# Designing a minibinder against a DUF1353 protein

How does a small helical protein recognize a surface that is both greasy and charged? The target, a DUF1353 domain-containing protein from Alphaproteobacteria, poses this problem. Its largely helical site sets the nonpolar side chains of P104, I105, W108, I109, A112 and others beside a group of arginines. A binder must cover the hydrocarbon while leaving the positive charges with water or a suitable partner.

Target sequence: MERFPDELVLRKLNGSEWEVQARFRYWSARLLWWIEVPAGFTTDLASIPWFGRWYVSVDGDHTKAAVVHDYLYTRASAATFPSLTRREADRVFREALRLRGVGPIKTWIMYAAVRIGGGRMYRDE

Starting binder, 67 residues: MEEVIVAVFKVLARNPDAYRYFEELVERYGEDSPEGALYAFLKIVAEVILNEADDDKEEFLEELRRN

A model of the two together, with the target as the first chain:
């Protein structure tokens, strides 16, 4: 089964923001469910920490995972995943990074970064 | 830089308690030095990972052993 069946099509907005142009799906084995990021979703790719950018290639292996992770942090995603905790969303990010071919060490560094930095913004907690 | 990071995490896979010595390394090199800054960063990352739930922690250690 293709876990990322759609192409990720992003349009650059102002500053550091991007807009998803077409529905983008990820099958999560951890959730046993499809995560569907809607067209029009905007993100600044906050799940890619600044130190990961110089350490990790910028050519996009991790971008699909970051879009999924940013979406799971929003209230909009709670319509589908009302009980999803921040830790579970971060575990899904780790899963998706590995599926995109990000190496295990880089994956765990990026996971740790979102554990450290993500709590203040998770669904506006 | 990347080779040092990988080597440190491989040591952690063999001896998970080793991350506790990173504070000594930070003091030895000074946090304003490149080496001290690296060890301070690695200490924080290791503490986050090794203080996660048991199944996350075991997944981390298992992946490092396979790497």
């Amino acid at each position: 089964m293709e876990r990322f069946p759609d192409e990720l099509v992003l349009r650059k907005l102002n500053g550091s923001e991007w807009e998803v142009q077409a529905r983008f799906r990820y099958w999560s084995a951890r959730l046993l469910w499809w995560i569907e990021v809607p067209a029009g979703f905007t993100t600044d790719l906050a799940s890619i920490p600044w130190f990961g950018r110089w350490y990790v290639s910028v050519d996009g292996d991790h971008t699909k995972a970051a879009v999924v992770h940013d979406y799971l942090y929003t209230r909009a995603s709670a319509a589908t995943f009302p009980s999803l905790t921040r830790r579970e969303a971060d575990r899904v990010f780790r899963e998706a990074l590995r599926l995109r071919g990000v190496g295990p060490i880089k994956t765990w560094i990026m996971y740790a970064a979102v554990r450290i930095g993500g709590g203040r913004m998770y669904r506006d907690e | 830089m990347e080779e040092v990071i990988v080597a440190v995490f491989k040591v952690l896979a063999r001896n998970p308690d080793a991350y506790r010595y990173f504070e000594e390394l930070v003091e030895r090199y000074g946090e304003d030095s490149p080496e001290g800054a690296l060890y301070a960063f690695l200490k924080i990352v290791a503490e986050v990972i090794l203080n996660e739930a048991d199944d996350d922690k075991e997944e981390f250690l298992e992946e490092l052993r396979r790497n």

Helices 1 and 3 of the binder supply mostly nonpolar contacts, while helix 4 and the loop before it bring acidic side chains to the arginines. All structures here are computed, as is every verdict on whether a replacement strengthens, weakens or preserves binding. Replacements are always in the binder, and each mutant is built from and compared with the best design so far, called the reference.

## F60H

Binder F60, in helix 4, rests against target W108. Checked in silico, F60H looks like a downgrade.

The mutant has no dependable bound structure, so its contacts are unknown. Histidine keeps a flat ring but is smaller and more polar than phenylalanine, and probably makes a poorer cover for the tryptophan.

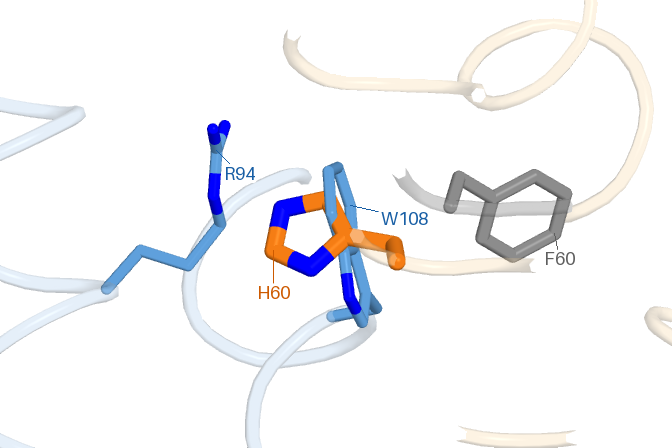
F60H is overlaid on the reference pose near target R94 and W108, with the old side chain in gray, the new one in orange and target residues in blue. Throughout, dashed lines are the polar contacts of just the one model drawn; the text follows the consensus of the predictions, so the two can differ.

## D56W

Binder D56, also in helix 4, forms salt bridges with target R91 and R94. D56W appears detrimental to predicted binding.

No convincing complex emerges. Tryptophan can stack against arginine, but here it would put a bulky, neutral ring where a compact carboxylate balances positive charge.

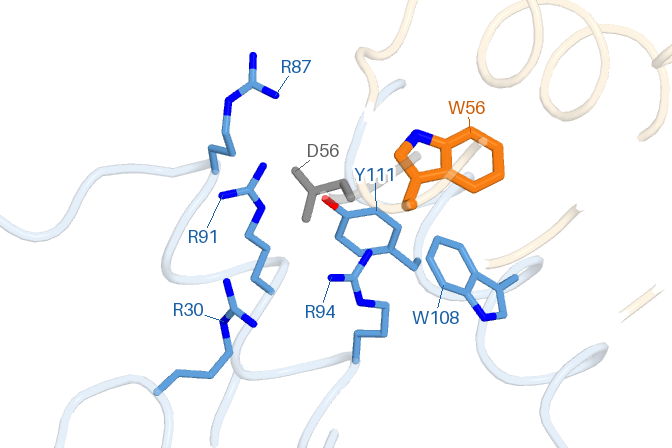
D56W is shown with target R87, R91, R94 and W108.

## E52Q/D56Y

Binder E52, in the loop before helix 4, pairs with target R87 and R115, and both hydrogen-bonds to and lies against target Y111. Binder D56 serves target R91 and R94. Set against the reference, E52Q/D56Y is predicted to bind more weakly.

Its placement on the target is uncertain. Both new side chains can form hydrogen bonds, but neither is charged. Neutralizing this part of the binder is a plausible cause, though the replacements cannot be judged separately.

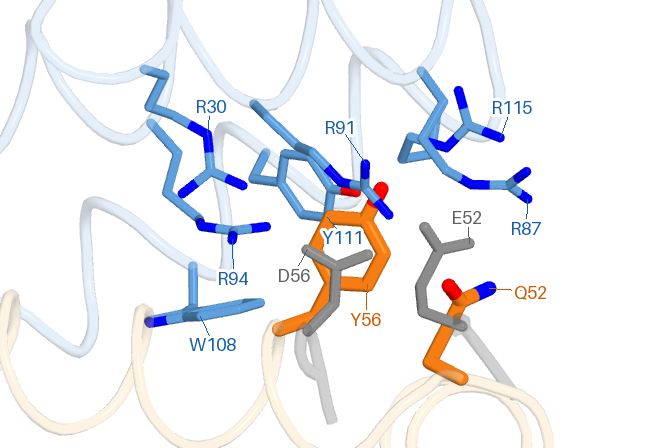
E52Q/D56Y is overlaid on the reference pose among target R87, R91, R94, Y111 and R115.

## D56A

D56A trims the binder's partner for target R91 and R94 to a methyl group. The model expects binding to fall.

Again the pose is unreliable. Alanine suits a helix and is too small to crowd anything, so bulk cannot explain every loss at this position. The missing carboxylate is the likelier common cause.

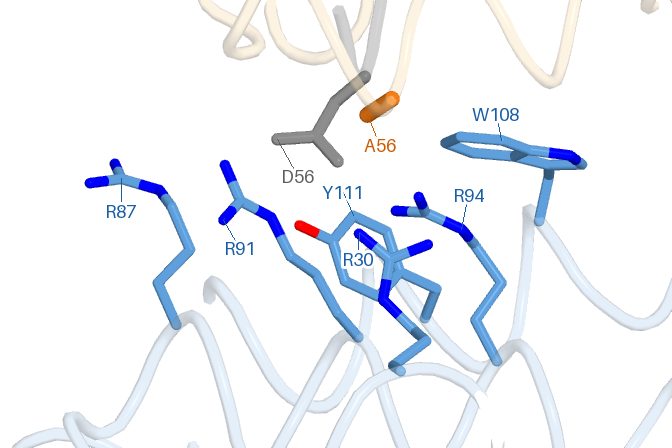
D56A is overlaid on the reference pose near target R91 and R94.

## F41Y/E59D

Binder F41, in helix 3, contacts target F51. Binder E59, in helix 4, pairs with target R94 and leans on target W108. With F41Y/E59D, the predicted hold on the target is looser.

The model cannot place this mutant with confidence. Tyrosine brings a hydroxyl to a nonpolar contact, while aspartate keeps the charge but shortens its reach. Either could be responsible.

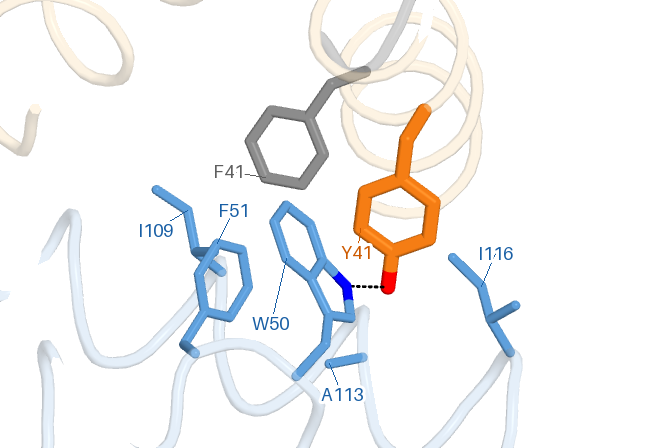
F41Y, from the F41Y/E59D mutant, is shown with target W50, F51, I109 and I116.

## D56G/F60Y

This mutant alters both binder D56, the partner of target R91 and R94, and binder F60, which lies on target W108. Computed binding after D56G/F60Y is weaker.

There is no trustworthy pose to inspect. Glycine removes the charge and tends to loosen a helix. That could suffice, so we learn little about tyrosine at position 60.

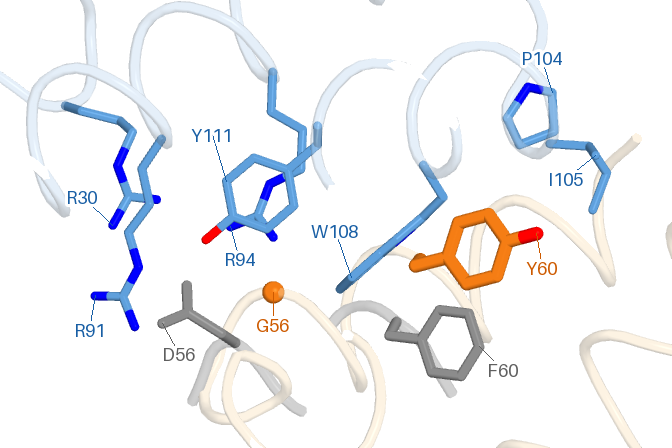
D56G/F60Y is shown with target R91, R94, P104 and W108.

## E52M/E63Y

Binder E52 engages target R87, Y111 and R115. Binder E63, late in helix 4, pairs with target R98, touches P104 and hydrogen-bonds to W108. In silico, E52M/E63Y looks like a step down.

The binding mode is left unresolved. Methionine has roughly the reach of glutamate but cannot form its salt bridges, and tyrosine adds bulk at position 63. Their separate costs are unknown.

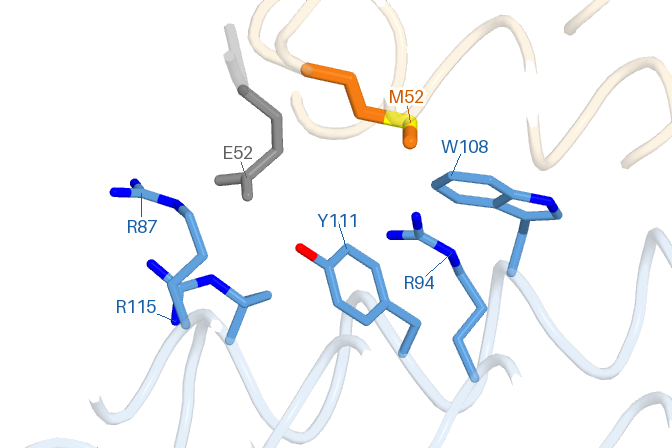
E52M, from the E52M/E63Y mutant, is overlaid on the reference pose near target R87, Y111 and R115.

## I49F/D55Q

Binder I49, in helix 3, sits against target W108, and binder D55, in helix 4, pairs with target R91. I49F/D55Q appears to make little difference to predicted binding, and the reference stays.

F49 still meets target W108, whereas Q55 only grazes target R30 and R91. Nearby, binder E52 and D56 gain packing against target W108 and R94, respectively, while binder E59 loses it with target W108 and binder E63 with target P104. Gains and losses may cancel. At least in this pairing, the charge at position 55 seems dispensable.

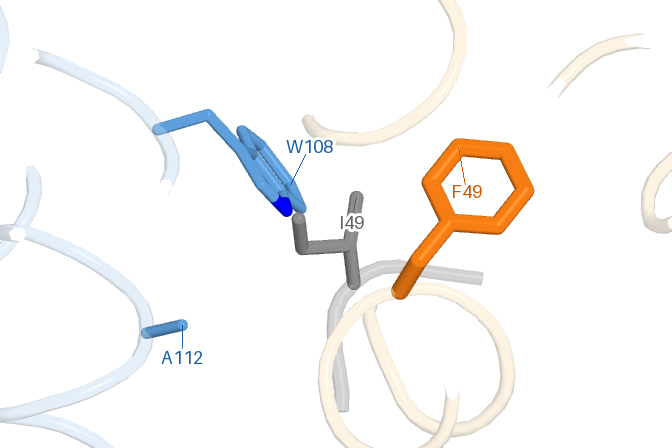
I49F, from the I49F/D55Q mutant, is shown with target W108 and A112.

## A53P/D55E

Binder A53, in the loop, only brushes target R91, with which binder D55 forms a salt bridge. Compared with the reference, A53P/D55E is predicted to bind more tightly. It becomes the new reference.

P53 settles against target R87, and E55 reaches target R30 as well as R91, although binder E2 loses its salt bridge to target K106. Proline may stiffen the loop, and the longer acid may span the arginines more easily. Neither replacement can take the credit alone.

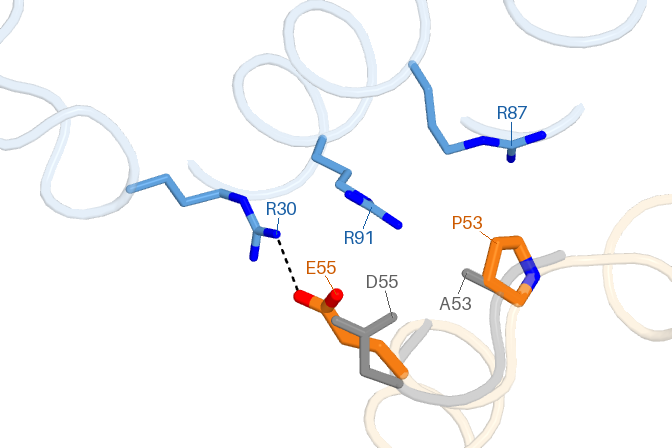
A53P/D55E is shown with target R30, R87 and R91.

## E52I/E59D

In this reference, binder E52 still engages target R87, Y111 and R115, while binder E59 pairs with target R30 and R94 and lies on W108. For E52I/E59D, the model expects binding to fall sharply.

No credible pose remains. Isoleucine offers the arginines no charge, and aspartate may fall short of its partners. E59D has now appeared twice in weaker mutants, but each time with another suspect.

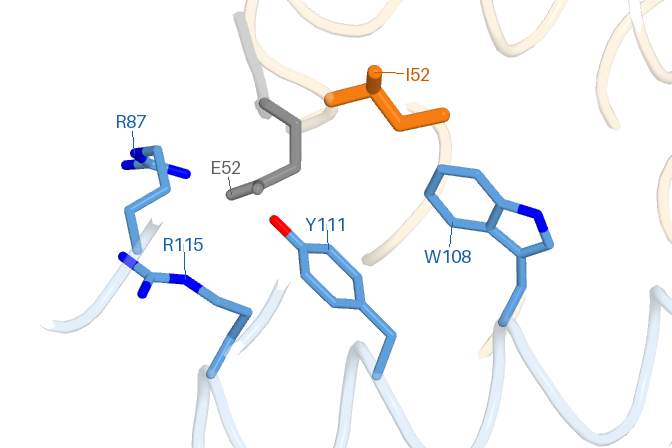
E52I, from the E52I/E59D mutant, is overlaid on the reference pose near target R87, Y111 and R115.

## E63D/L64R

Binder E63 pairs with target R98 and hydrogen-bonds to W108. Its helix 4 neighbor L64 contacts target I105. Under E63D/L64R, the modelled grip is much looser.

The complex is too uncertain to read. One replacement shortens an acid, and the other puts positive charge against a nonpolar residue on an arginine-rich surface. Chemistry casts more suspicion on the second, but this mutant cannot separate them.

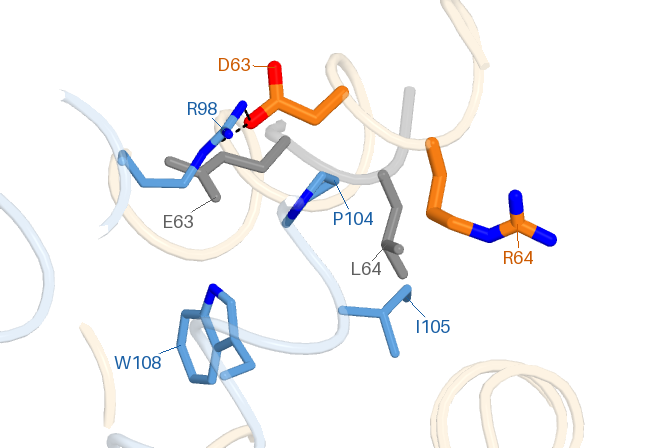
E63D/L64R is shown with target R98, P104, I105 and W108.

## F60I/E63K

Binder F60 and E63 both touch target W108, and E63 also pairs with target R98. Predicted binding after F60I/E63K is far weaker.

The model finds no firm arrangement. Isoleucine gives up the aromatic face, and lysine may turn attraction to target R98 into repulsion. Both could contribute.

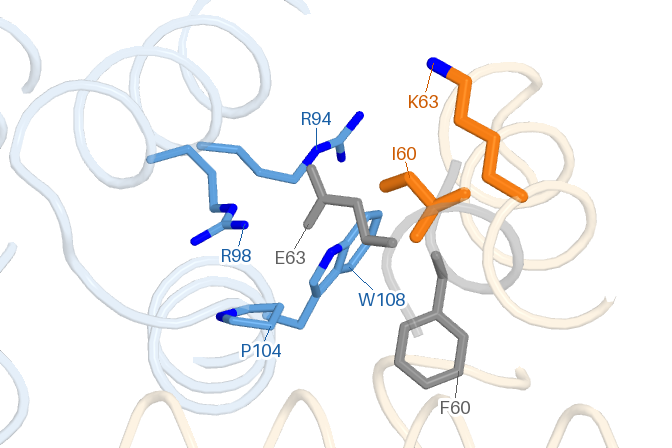
F60I/E63K is overlaid on the reference pose near target R98, P104 and W108.

## D56E/L61K

Binder D56 bridges target R91 and R94, whereas binder L61, in the same helix, has no lasting contact with the target. Checked computationally, D56E/L61K looks like a major downgrade.

Its pose is undetermined. Glutamate preserves the charge, so position 56 may also demand the right length. Alternatively, lysine at position 61 may disturb the binder's own packing or add unwelcome positive charge.

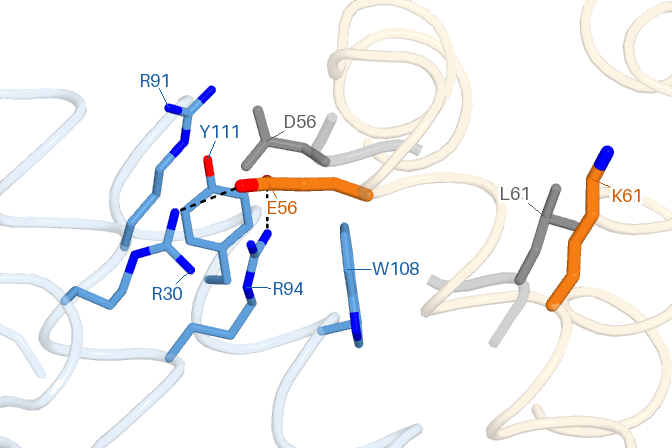
D56E, from the D56E/L61K mutant, is shown with target R30, R91 and R94.

## E52K

E52K reverses the charge of the binder residue that meets target R87, Y111 and R115. It appears highly detrimental to predicted binding.

No reliable complex is found. As a lone replacement, it shows that position 52 matters in its own right. Lysine probably repels the arginines, and the results for mutants carrying glutamine, methionine or isoleucine here are also consistent with a need for the acid.

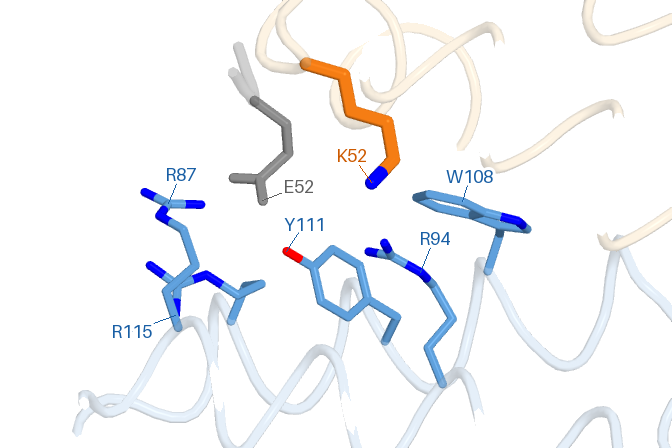
E52K is overlaid on the reference pose near target R87, Y111 and R115.

## E63D

E63D shortens the binder acid that pairs with target R98 and hydrogen-bonds to W108. Against the reference, this mutant is predicted to bind much more tightly, and it is carried forward.

D63 keeps those polar interactions and adds packing against target P104 and W108. The shorter side chain may let helix 4 sit more snugly. This result also clarifies E63D/L64R: since aspartate alone is favorable, the arginine at position 64 very likely caused that loss.

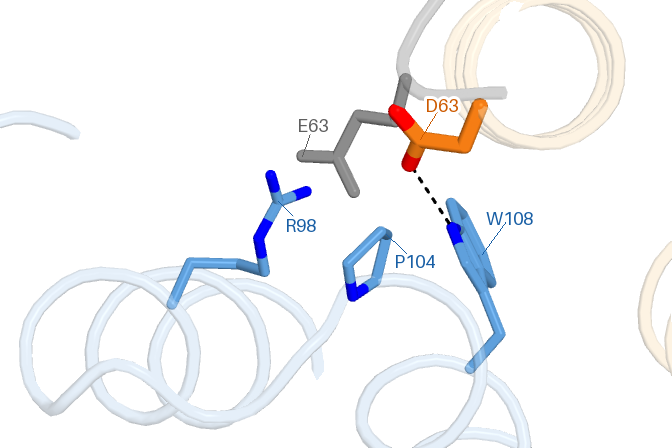
E63D is shown with target R98, P104 and W108.

## F9L/I49P

Binder F9, in helix 1, now contacts target I109, and binder I49 covers target W108 and A112. For F9L/I49P, the model expects a steep drop in binding.

L9 touches target I105 instead, P49 retains only target W108, and binder V45 loses target A112. Smaller side chains seem to leave the nonpolar patch less well covered, and proline may also distort helix 3. The blame cannot be divided between them.

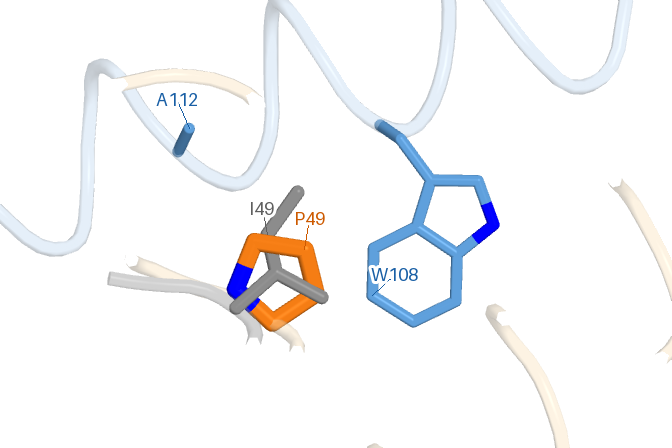
I49P, from the F9L/I49P mutant, is shown with target W108 and A112.

## D56Q

D56Q puts an amide in place of the binder carboxylate that pairs with target R91 and R94. The predicted hold on the target becomes far looser.

The mutant lacks a well-defined pose. Polarity alone seems insufficient here. Taken with the other replacements at position 56, this suggests a need for negative charge, perhaps specifically at the length of aspartate.

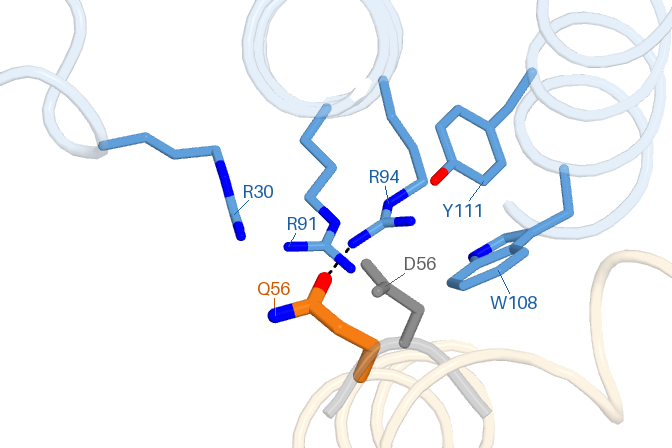
D56Q is shown with target R30, R91 and R94.

## P53Y/F60W

Binder P53 lies against target R87, and binder F60 against target W108. Modelled binding after P53Y/F60W is much weaker.

The structure prediction is inconclusive about contacts. Tyrosine removes the proline's restraint on the loop, and tryptophan may be too large for position 60. Either explanation remains possible.

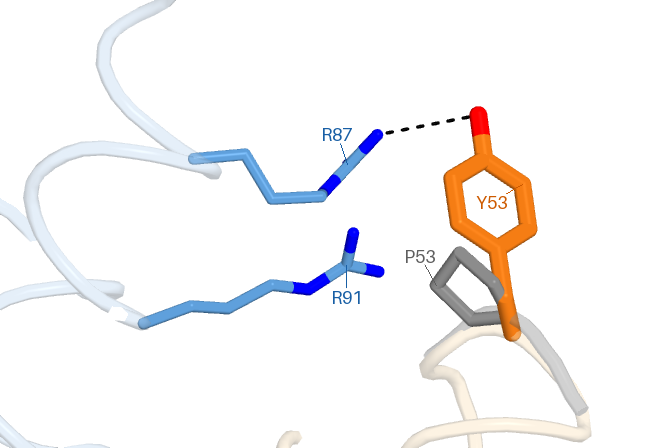
P53Y, from the P53Y/F60W mutant, is shown with target R87 and R91.

## Y19F/D63I

Binder Y19, in helix 2, makes no persistent contact with the target. Binder D63 pairs with target R98, rests on P104 and W108, and hydrogen-bonds to W108. In silico, Y19F/D63I looks like an upgrade, and it becomes the reference.

F19 also stays off the interface, and I63 touches only target P104. The aspartate's polar interactions are gone, as is the salt bridge from binder E55 to target R91, so the contacts do not explain the gain. Isoleucine may be easier to bury against proline, or F19 may help the binder's fold. In this combination, an acid at position 63 is not required.

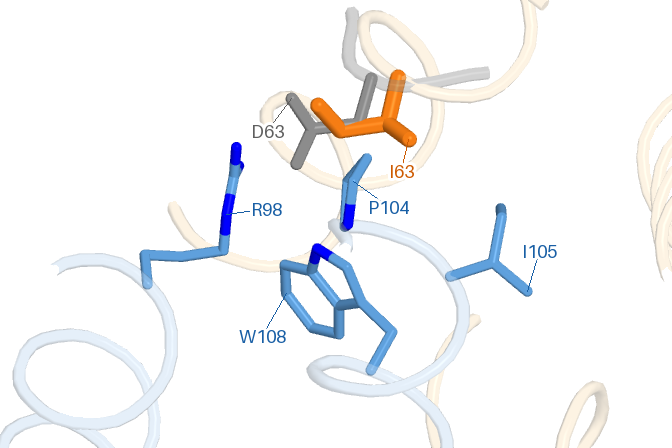
D63I, from the Y19F/D63I mutant, is shown with target R98, P104, I105 and W108.

## What this target wants from a binder

The best design carries Y19F/A53P/D55E/E63I relative to the start. It is predicted to bind far better than the starting design, and its interface is modelled with confidence.

Final sequence: MEEVIVAVFKVLARNPDAFRYFEELVERYGEDSPEGALYAFLKIVAEVILNEPDEDKEEFLEILRRN

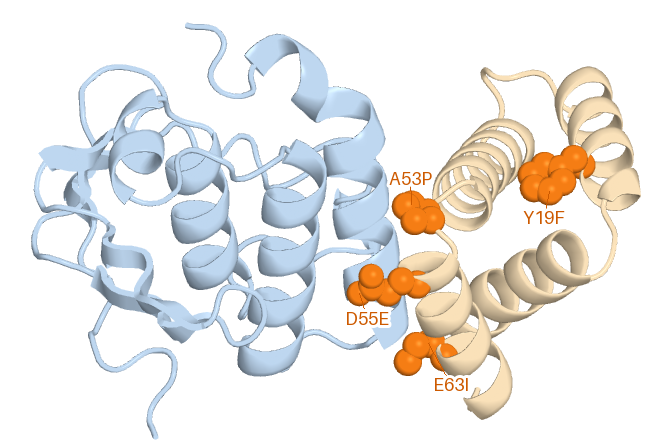
The final complex is shown with the target in pale blue, the binder in pale orange and the side chains that differ from the start as orange spheres.

The predictions favor acids at specific places: binder E52 toward target R87, Y111 and R115, and binder D56 toward target R91 and R94. Binder E59, beside target R94 and W108, is worth keeping, although it was never changed alone. Position 55 seems more forgiving, and glutamate there is favored together with proline at 53.

Beside these charges, the predictions favor continuous nonpolar cover. Binder F60 and I49 lie on target W108, while binder F9, F41, V45 and V48 spread over target F51, I109, A112 and I116. Most of these lack an individual test. At position 63, next to target P104, compact side chains fare best: aspartate, or isoleucine when accompanied by Y19F.

The computed results argue against removing the acids at 52 and 56, making position 60 more polar, and introducing positive charge at 52 or 64. More tentatively, they discourage lysine at 63 and proline at 49.